The target is a TIGR00156 family protein from Enterobacteriaceae, possibly just one domain of it.

Target sequence: MVSSVEQPGYVQGGFTGPAPTQTSVSQAKKQWDDAWVVLEGNIIRQVGHELYEFRDSSGTVYVDIDNKYWMGQTASPADKVHIEGEVDRDWDGIKIDVKNIRVMK

Starting binder, a helical miniprotein of 93 residues: MKKLSKAERERLERRLREVERLLEDHPRLRERFREDPEMRRAIEEELRRNPGESVPKVVERVMRKFARREGKGRAFAKMWRKVMEKARKRAAQ

The predicted pose of the binder on its target:
């Protein structure tokens, strides 16, 4: 695979290599358990206390978003969101354990 | 004979609502509880036979048995840790 790509913009240090690559719902469903994924799409409904249905052009997947990661943001189904987190495969099926969400207004 | 007093019936109903709350963030598992009569009967019987045992412990025991019959014991264990993590976090909020 391609070697790391340097990104400028550092000041007090920090990592300057490549960021995780955006994927799709369909590709996320092919990843190993605990694989990190980056998705863009819409949260189309809430189906549990911290569980939602997320959709992009390739499909839908359940996403688990702890209240603290919302950080005061709100999203309607029309708002595009950027989410990052881990694939979670278990007896209940597949979902994404979201660790970062950014609503794109 | 599986006759229940009014008090026993009311207690069972309360504990079944606790099952629903426990599974709140696991809608596929909650649907399985609601839609699988063998699993639902097993949970109800185990709750009835163990009135002092916590709902999460009863549910775990029954569902683990079902998962093991499917060859999915390790997948169940992973999922159950997350079920309990969510439940503890709700109780702390």
């Amino acid at each position: 695979m391609v070697s790391s790509v340097e990104q400028p913009g550092y000041v007090q240090g920090g990592f300057t290599g490549p960021a995780p690559t955006q994927t799709s719902v369909s590709q996320a469903k092919k990843q190993w358990d605990d694989a990190w994924v980056v998705l863009e799409g819409n949260i189309i409904r809430q189906v549990g206390h911290e569980l939602y249905e997320f959709r992009d052009s390739s499909g839908t997947v359940y996403v688990d978003i702890d209240n603290k990661y919302w950080m005061g943001q709100t999203a309607s189904p029309a708002d595009k969101v950027h989410i990052e987190g881990e694939v979670d495969r278990d007896w209940d099926g597949i979902k994404i354990d979201v660790k970062n969400i950014r609503v794109m207004k | 004979m599986k006759k229940l007093s009014k008090a026993e019936r009311e207690r069972l109903e309360r504990r079944l609502r606790e099952v629903e709350r426990l599974l709140e963030d696991h809608p596929r598992l909650r649907e399985r509880f609601r839609e699988d009569p063998e699993m639902r009967r097993a949970i109800e019987e185990e709750l009835r036979r163990n009135p002092g045992e916590s709902v999460p412990k009863v549910v775990e025991r029954v569902m683990r048995k079902f998962a093991r019959r499917e060859g999915k014991g390790r997948a169940f264990a992973k999922m159950w840790r997350k079920v309990m993590e969510k439940a503890r976090k709700r109780a702390a909020q």

The site spans several target strands and their loops. It is rich in acidic residues, including Asp33, Glu50, Asp64, Asp66 and Asp88, and one loop carries Trp91 between Asp90 and Asp92. Each step mutates the baseline, the best design so far. Computation, rather than experiment, supplies every structure and every verdict on whether binding rises, falls or holds.

## Step 1: Lys82→Tyr

Lys82, on binder helix 5, forms salt bridges with target Asp88 and Asp97. With Lys82→Tyr, the modelled interaction gets weaker. The variant has no reliable placement on the target. Tyrosine is bulky and uncharged, so it probably cannot replace lysine between these carboxylates.

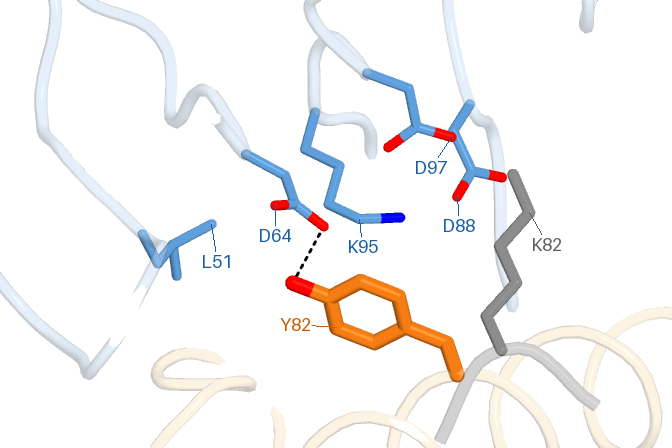
Lys82→Tyr with target Asp88, Lys95 and Asp97, showing the old side chain in gray, the new one in orange and target residues in blue. These views use one predicted model apiece and draw its polar contacts as dashes; the discussion ignores those that don't recur across predictions.

## Step 2: Phe76→Met/Lys86→His

Both positions lie on helix 5, where Phe76 rests against target Trp91 and Lys86 pairs with target Glu50 and Asp64. The modelled interaction stays about level, and the baseline is kept. Met76 still touches Trp91, while His86 trades the salt bridges for a hydrogen bond to Asp64. Each may be an adequate substitute, though opposing effects could also cancel.

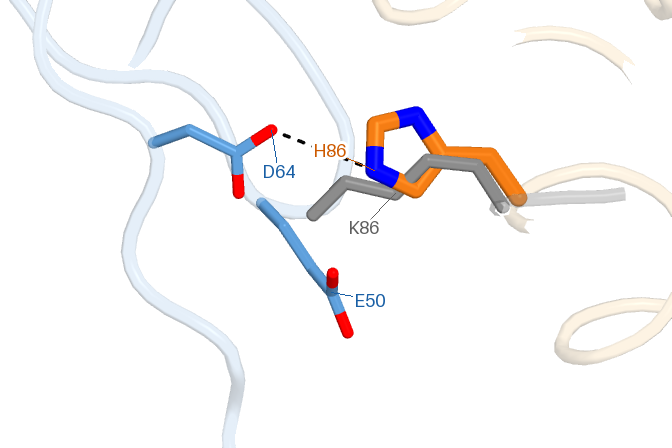
Lys86→His with target Glu50 and Asp64.

## Step 3: Phe76→Ile

Here Phe76, which lies against target Trp91, changes alone. The result is a weaker modelled interaction, with no dependable bound arrangement. Isoleucine is hydrophobic too, but it branches close to the backbone and may lack the reach of phenylalanine or methionine.

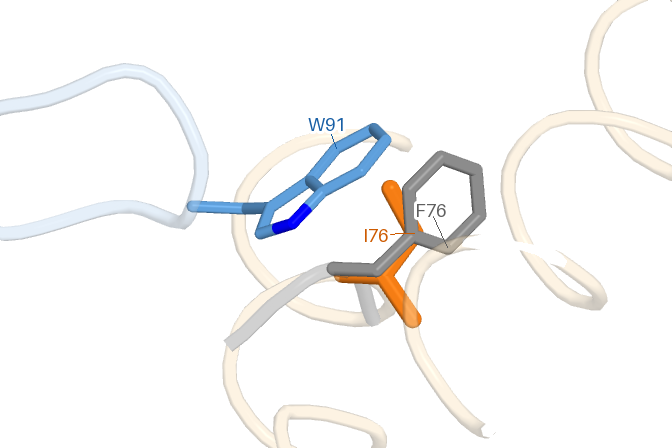
Phe76→Ile with target Trp91.

## Step 4: Asp25→Lys/Lys78→Asn

Asp25, in the binder loop before helix 2, hydrogen-bonds to the backbone of target His49 and Glu50, despite sharing Glu50's charge. Lys78, on helix 5, forms salt bridges with target Asp33 and Asp88 and a hydrogen bond to the Arg89 backbone. The pair weakens the modelled interaction, leaving the binder's placement uncertain. Either mutation could be responsible, since each replaces a well-connected polar side chain.

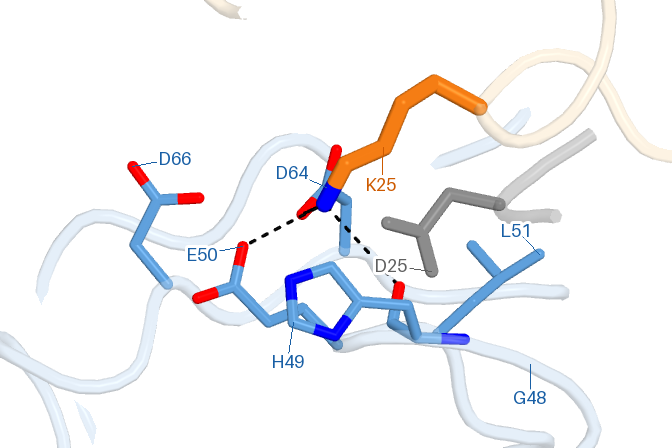
Asp25→Lys with target His49, Glu50, Asp64 and nearby residues.

## Step 5: Gln93→Asn

Gln93, the binder's last residue, only grazes target His49. Shortening it leaves the modelled interaction essentially unchanged, so the baseline stands. Asn93 makes no lasting target contact, suggesting that this tail contributes little.

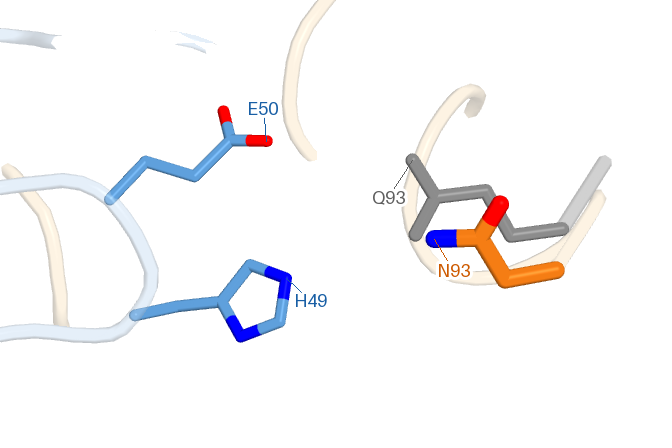
Gln93→Asn with target His49 and Glu50.

## Step 6: Lys78→Ala

Lys78, the partner of target Asp33, Asp88 and Arg89, is now mutated by itself. The modelled interaction weakens, and no convincing complex emerges. Alanine, like the asparagine of step 4, lacks lysine's length and charge, which this acidic patch appears to need.

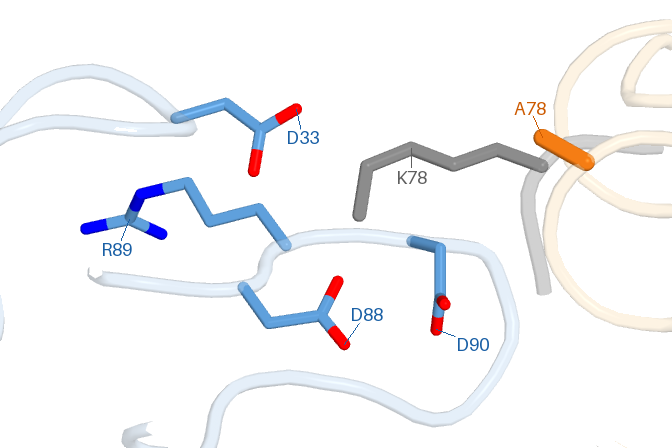
Lys78→Ala with target Asp33, Asp88, Arg89 and Asp90.

## Step 7: Asp25→Asn/Arg32→Gln

Asp25 holds the backbone of target His49 and Glu50, and Arg32, on helix 2, leans on target Trp91. Together the mutations give a weaker modelled interaction, without a trustworthy binding position. Asparagine keeps aspartate's size but may accept backbone hydrogen bonds less well. The loss of Arg32 could also contribute.

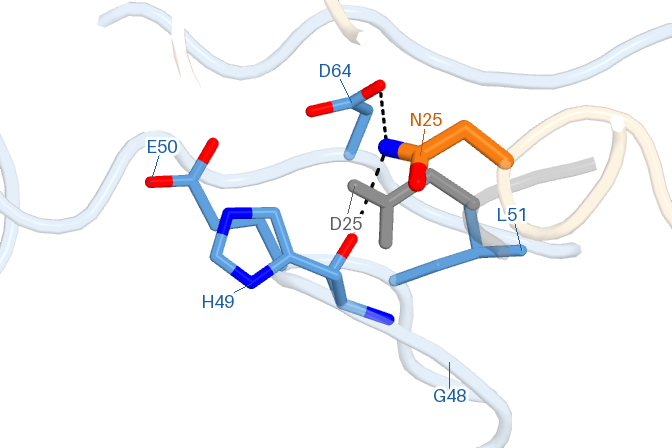
Asp25→Asn with target His49, Glu50, Leu51 and nearby residues.

## Step 8: Asp25→Ile

This mutation puts a hydrophobic side chain where Asp25 meets target His49 and Glu50. The modelled interaction gets weaker, and the binder finds no clear resting place. Isoleucine's side chain cannot form hydrogen bonds. Taken with the lysine and asparagine variants, this suggests that aspartate's grip on the backbone outweighs any repulsion from Glu50.

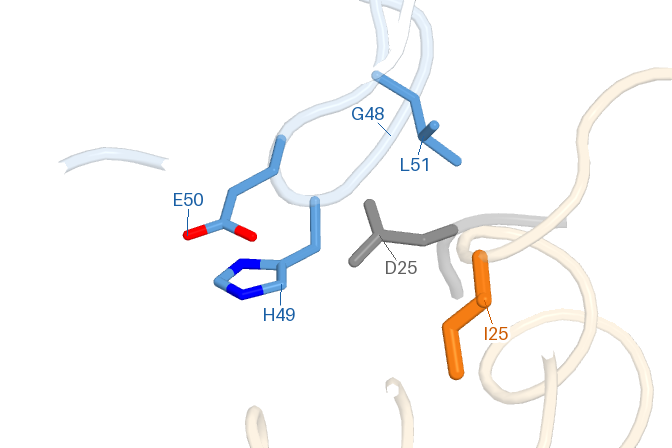
Asp25→Ile with target Gly48, His49, Glu50 and Leu51.

## Step 9: Glu60→Arg/Ala75→Lys

Glu60, on helix 4, has no persistent target contact, while Ala75, on helix 5, sits against target Asp90 and Trp91. The modelled interaction becomes much stronger, and both mutations enter the baseline.

Lys75 keeps those neighbours and adds a hydrogen bond between its backbone and Trp91's. Arg60 stays clear of the target. Elsewhere, binder Asp25 gains contacts with target Leu51 and Lys95, and binder His26 meets target Asp92, while binder Arg32 leaves Trp91. Both mutations make the binder more positive, which plausibly suits the acidic site, but neither can be credited alone.

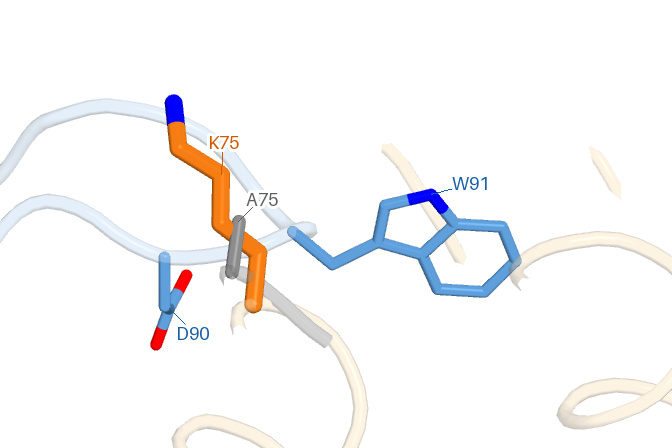
Ala75→Lys with target Asp90 and Trp91.

## Step 10: Ala67→Glu/Lys82→Arg

Ala67, on helix 4, touches target Trp91. Lys82 pairs with target Asp88 and Asp97, close to the positive Lys95. These mutations make the modelled interaction much weaker, with no reliable docking. Glutamate may bring unwelcome bulk and charge against the tryptophan, or arginine may fit poorly despite keeping the charge. This step cannot separate the two.

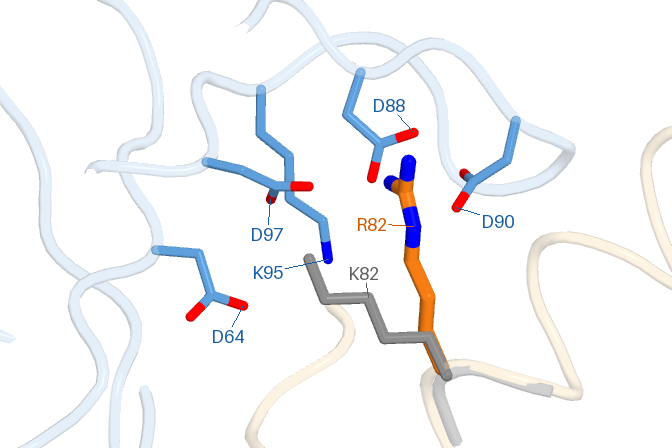
Lys82→Arg, overlaid on the earlier design's pose, with target Asp88, Lys95, Asp97 and nearby residues.

## Step 11: Lys86→Glu

This mutation reverses the charge of Lys86, which forms salt bridges with target Glu50 and Asp64. A far weaker modelled interaction follows, and the complex is no longer well defined. Since the histidine variant in step 2 held level, repulsion among carboxylates is a likelier cause than the missing salt bridges alone.

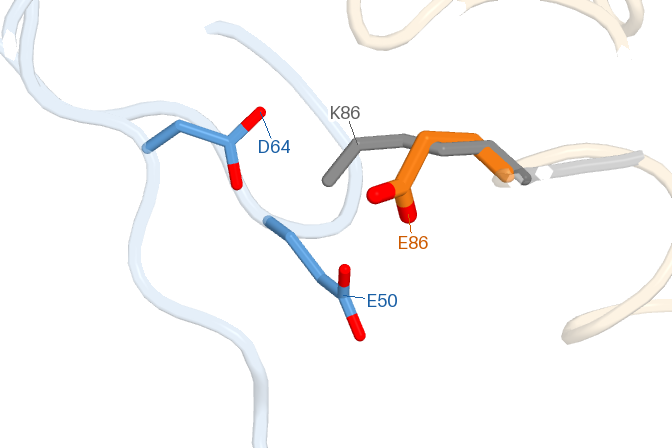
Lys86→Glu, overlaid on the earlier design's pose, with target Glu50 and Asp64.

## Step 12: His26→Phe

His26, in the loop before helix 2, lies against target Asp92. Phenylalanine makes the modelled interaction far stronger and is carried forward. Phe26 touches the same residue, while binder Asp25 loses its backbone bond to target Lys95 and binder Met79 loses touch with Asp92. These contacts do not explain the gain; perhaps the more hydrophobic ring steadies the binder's loop.

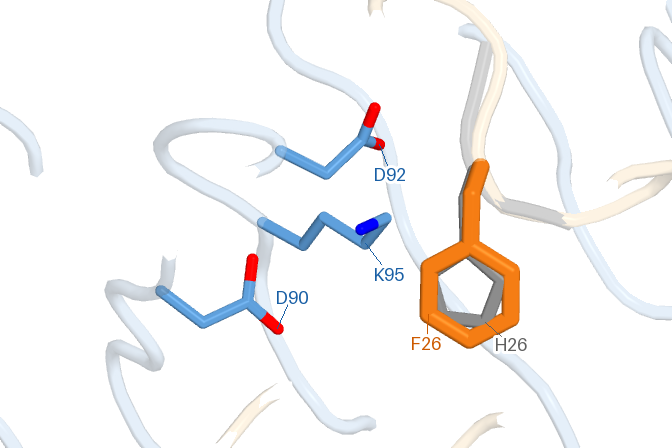
His26→Phe with target Asp90, Asp92 and Lys95.

## Step 13: Arg28→Met

Arg28, on helix 2, lies against target Tyr62 and Asp92 and hydrogen-bonds to the backbone of Asp92 and Ile94. With methionine, the modelled interaction is weaker. Met28 keeps its contact and main-chain bond with Asp92, but loses Tyr62 and the side-chain hydrogen bonds. Arginine's guanidinium group probably matters here, since methionine offers length without a side-chain donor.

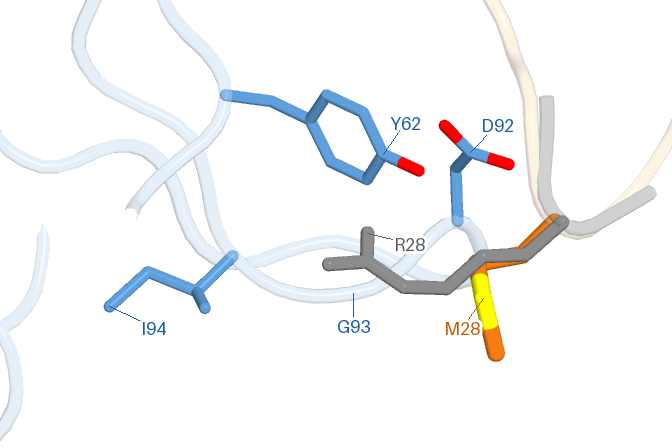
Arg28→Met with target Tyr62, Asp92, Gly93 and Ile94.

## Step 14: Leu29→Ile

Leu29, on helix 2, nestles against target Trp91 and Asp92, and its backbone hydrogen-bonds to Asp92. The modelled interaction gets stronger, so Ile29 joins the baseline. It keeps these contacts, and binder Met79 touches Asp92 again. The two side chains are isomers, so a better fit of shape is the likely reason.

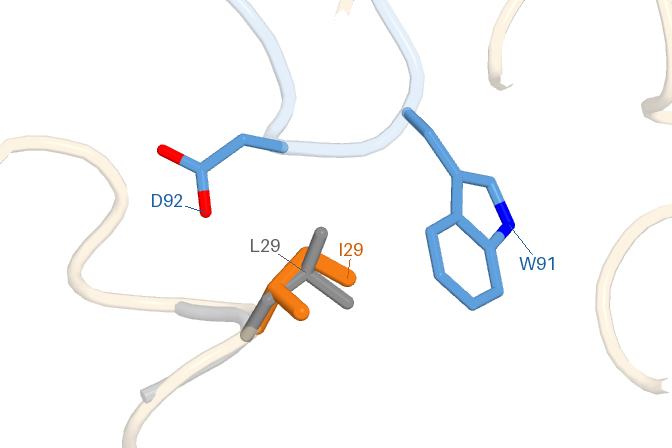
Leu29→Ile with target Trp91 and Asp92.

## Step 15: Ile29→Met/Met63→Phe

Ile29 touches target Trp91 and Asp92, and Met63, on helix 4, also meets Trp91. Changing both weakens the modelled interaction. The new residues keep the same partners, and binder Arg28 even gains a salt bridge with Asp92, so the contacts offer no explanation. Either mutation might disturb the fit around the tryptophan.

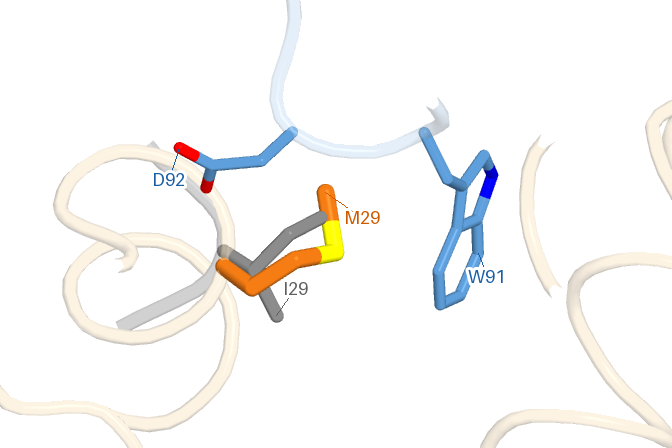
Ile29→Met with target Trp91 and Asp92.

## Step 16: Pro27→Asp/Ile29→Val

Pro27, at the start of helix 2, rests on target Leu51 and Tyr62, while Ile29 meets Trp91 and Asp92. The modelled interaction holds about steady, and neither mutation is kept. Asp27 gives up Leu51, touches Val47, and hydrogen-bonds to Tyr62 and, through its backbone, to Asp92. Val29 retains isoleucine's contacts. The new polar bonds may offset lost hydrophobic packing.

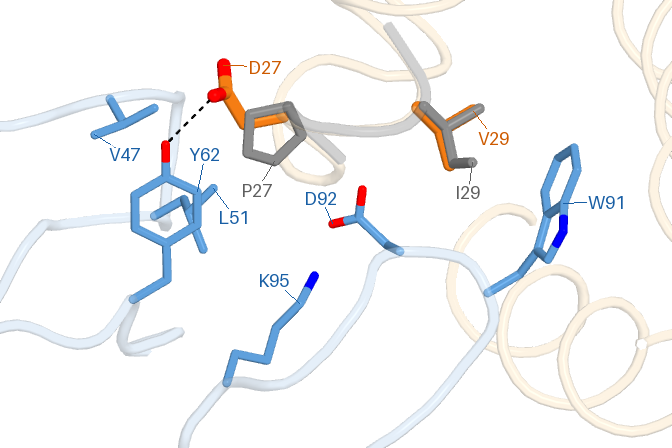
Pro27→Asp/Ile29→Val with target Val47, Leu51, Tyr62, Trp91 and Asp92.

## What the target asks of a binder

The best design is the baseline from step 14, carrying His26→Phe/Leu29→Ile/Glu60→Arg/Ala75→Lys. Its modelled interaction is far stronger than the starting design's, and its interface is predicted with confidence.

Final sequence: MKKLSKAERERLERRLREVERLLEDFPRIRERFREDPEMRRAIEEELRRNPGESVPKVVRRVMRKFARREGKGRKFAKMWRKVMEKARKRAAQ

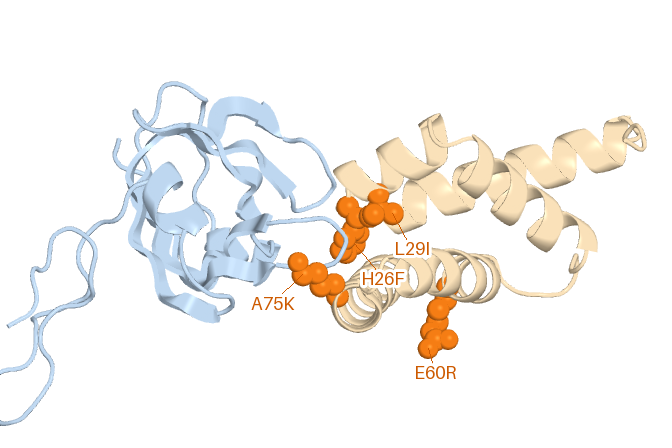
The final complex, with the target in pale blue, the binder in pale orange and side chains that differ from the start as orange spheres.

The predictions favor a closely fitted, largely hydrophobic pocket for target Trp91, lined by binder Ile29, Met63, Phe66, Ala67 and Phe76, with Glu70, Lys72, Lys75 and Met79 also in contact. Shape appears to count: isoleucine is preferred to leucine at 29, yet fares worse than phenylalanine at 76.

Along the target's acidic surface, they favor lysines on helix 5. In the final model, Lys78 pairs with Asp33 and Asp88, Lys82 with Asp88 and Asp90, Lys86 with Glu50 and Asp64, and Lys89 with Glu50 and Asp66. Arg60 and Lys75 are favored as a pair. At the start of helix 2 and in the loop before it, the preferences are Asp25 and Arg28 for hydrogen bonds to the target's backbone, and Phe26 beside target Asp92.

The predictions argue against a negative charge at binder position 86, a short neutral side chain at 78, tyrosine at 82, and giving up the side-chain hydrogen bonds at 25 or 28.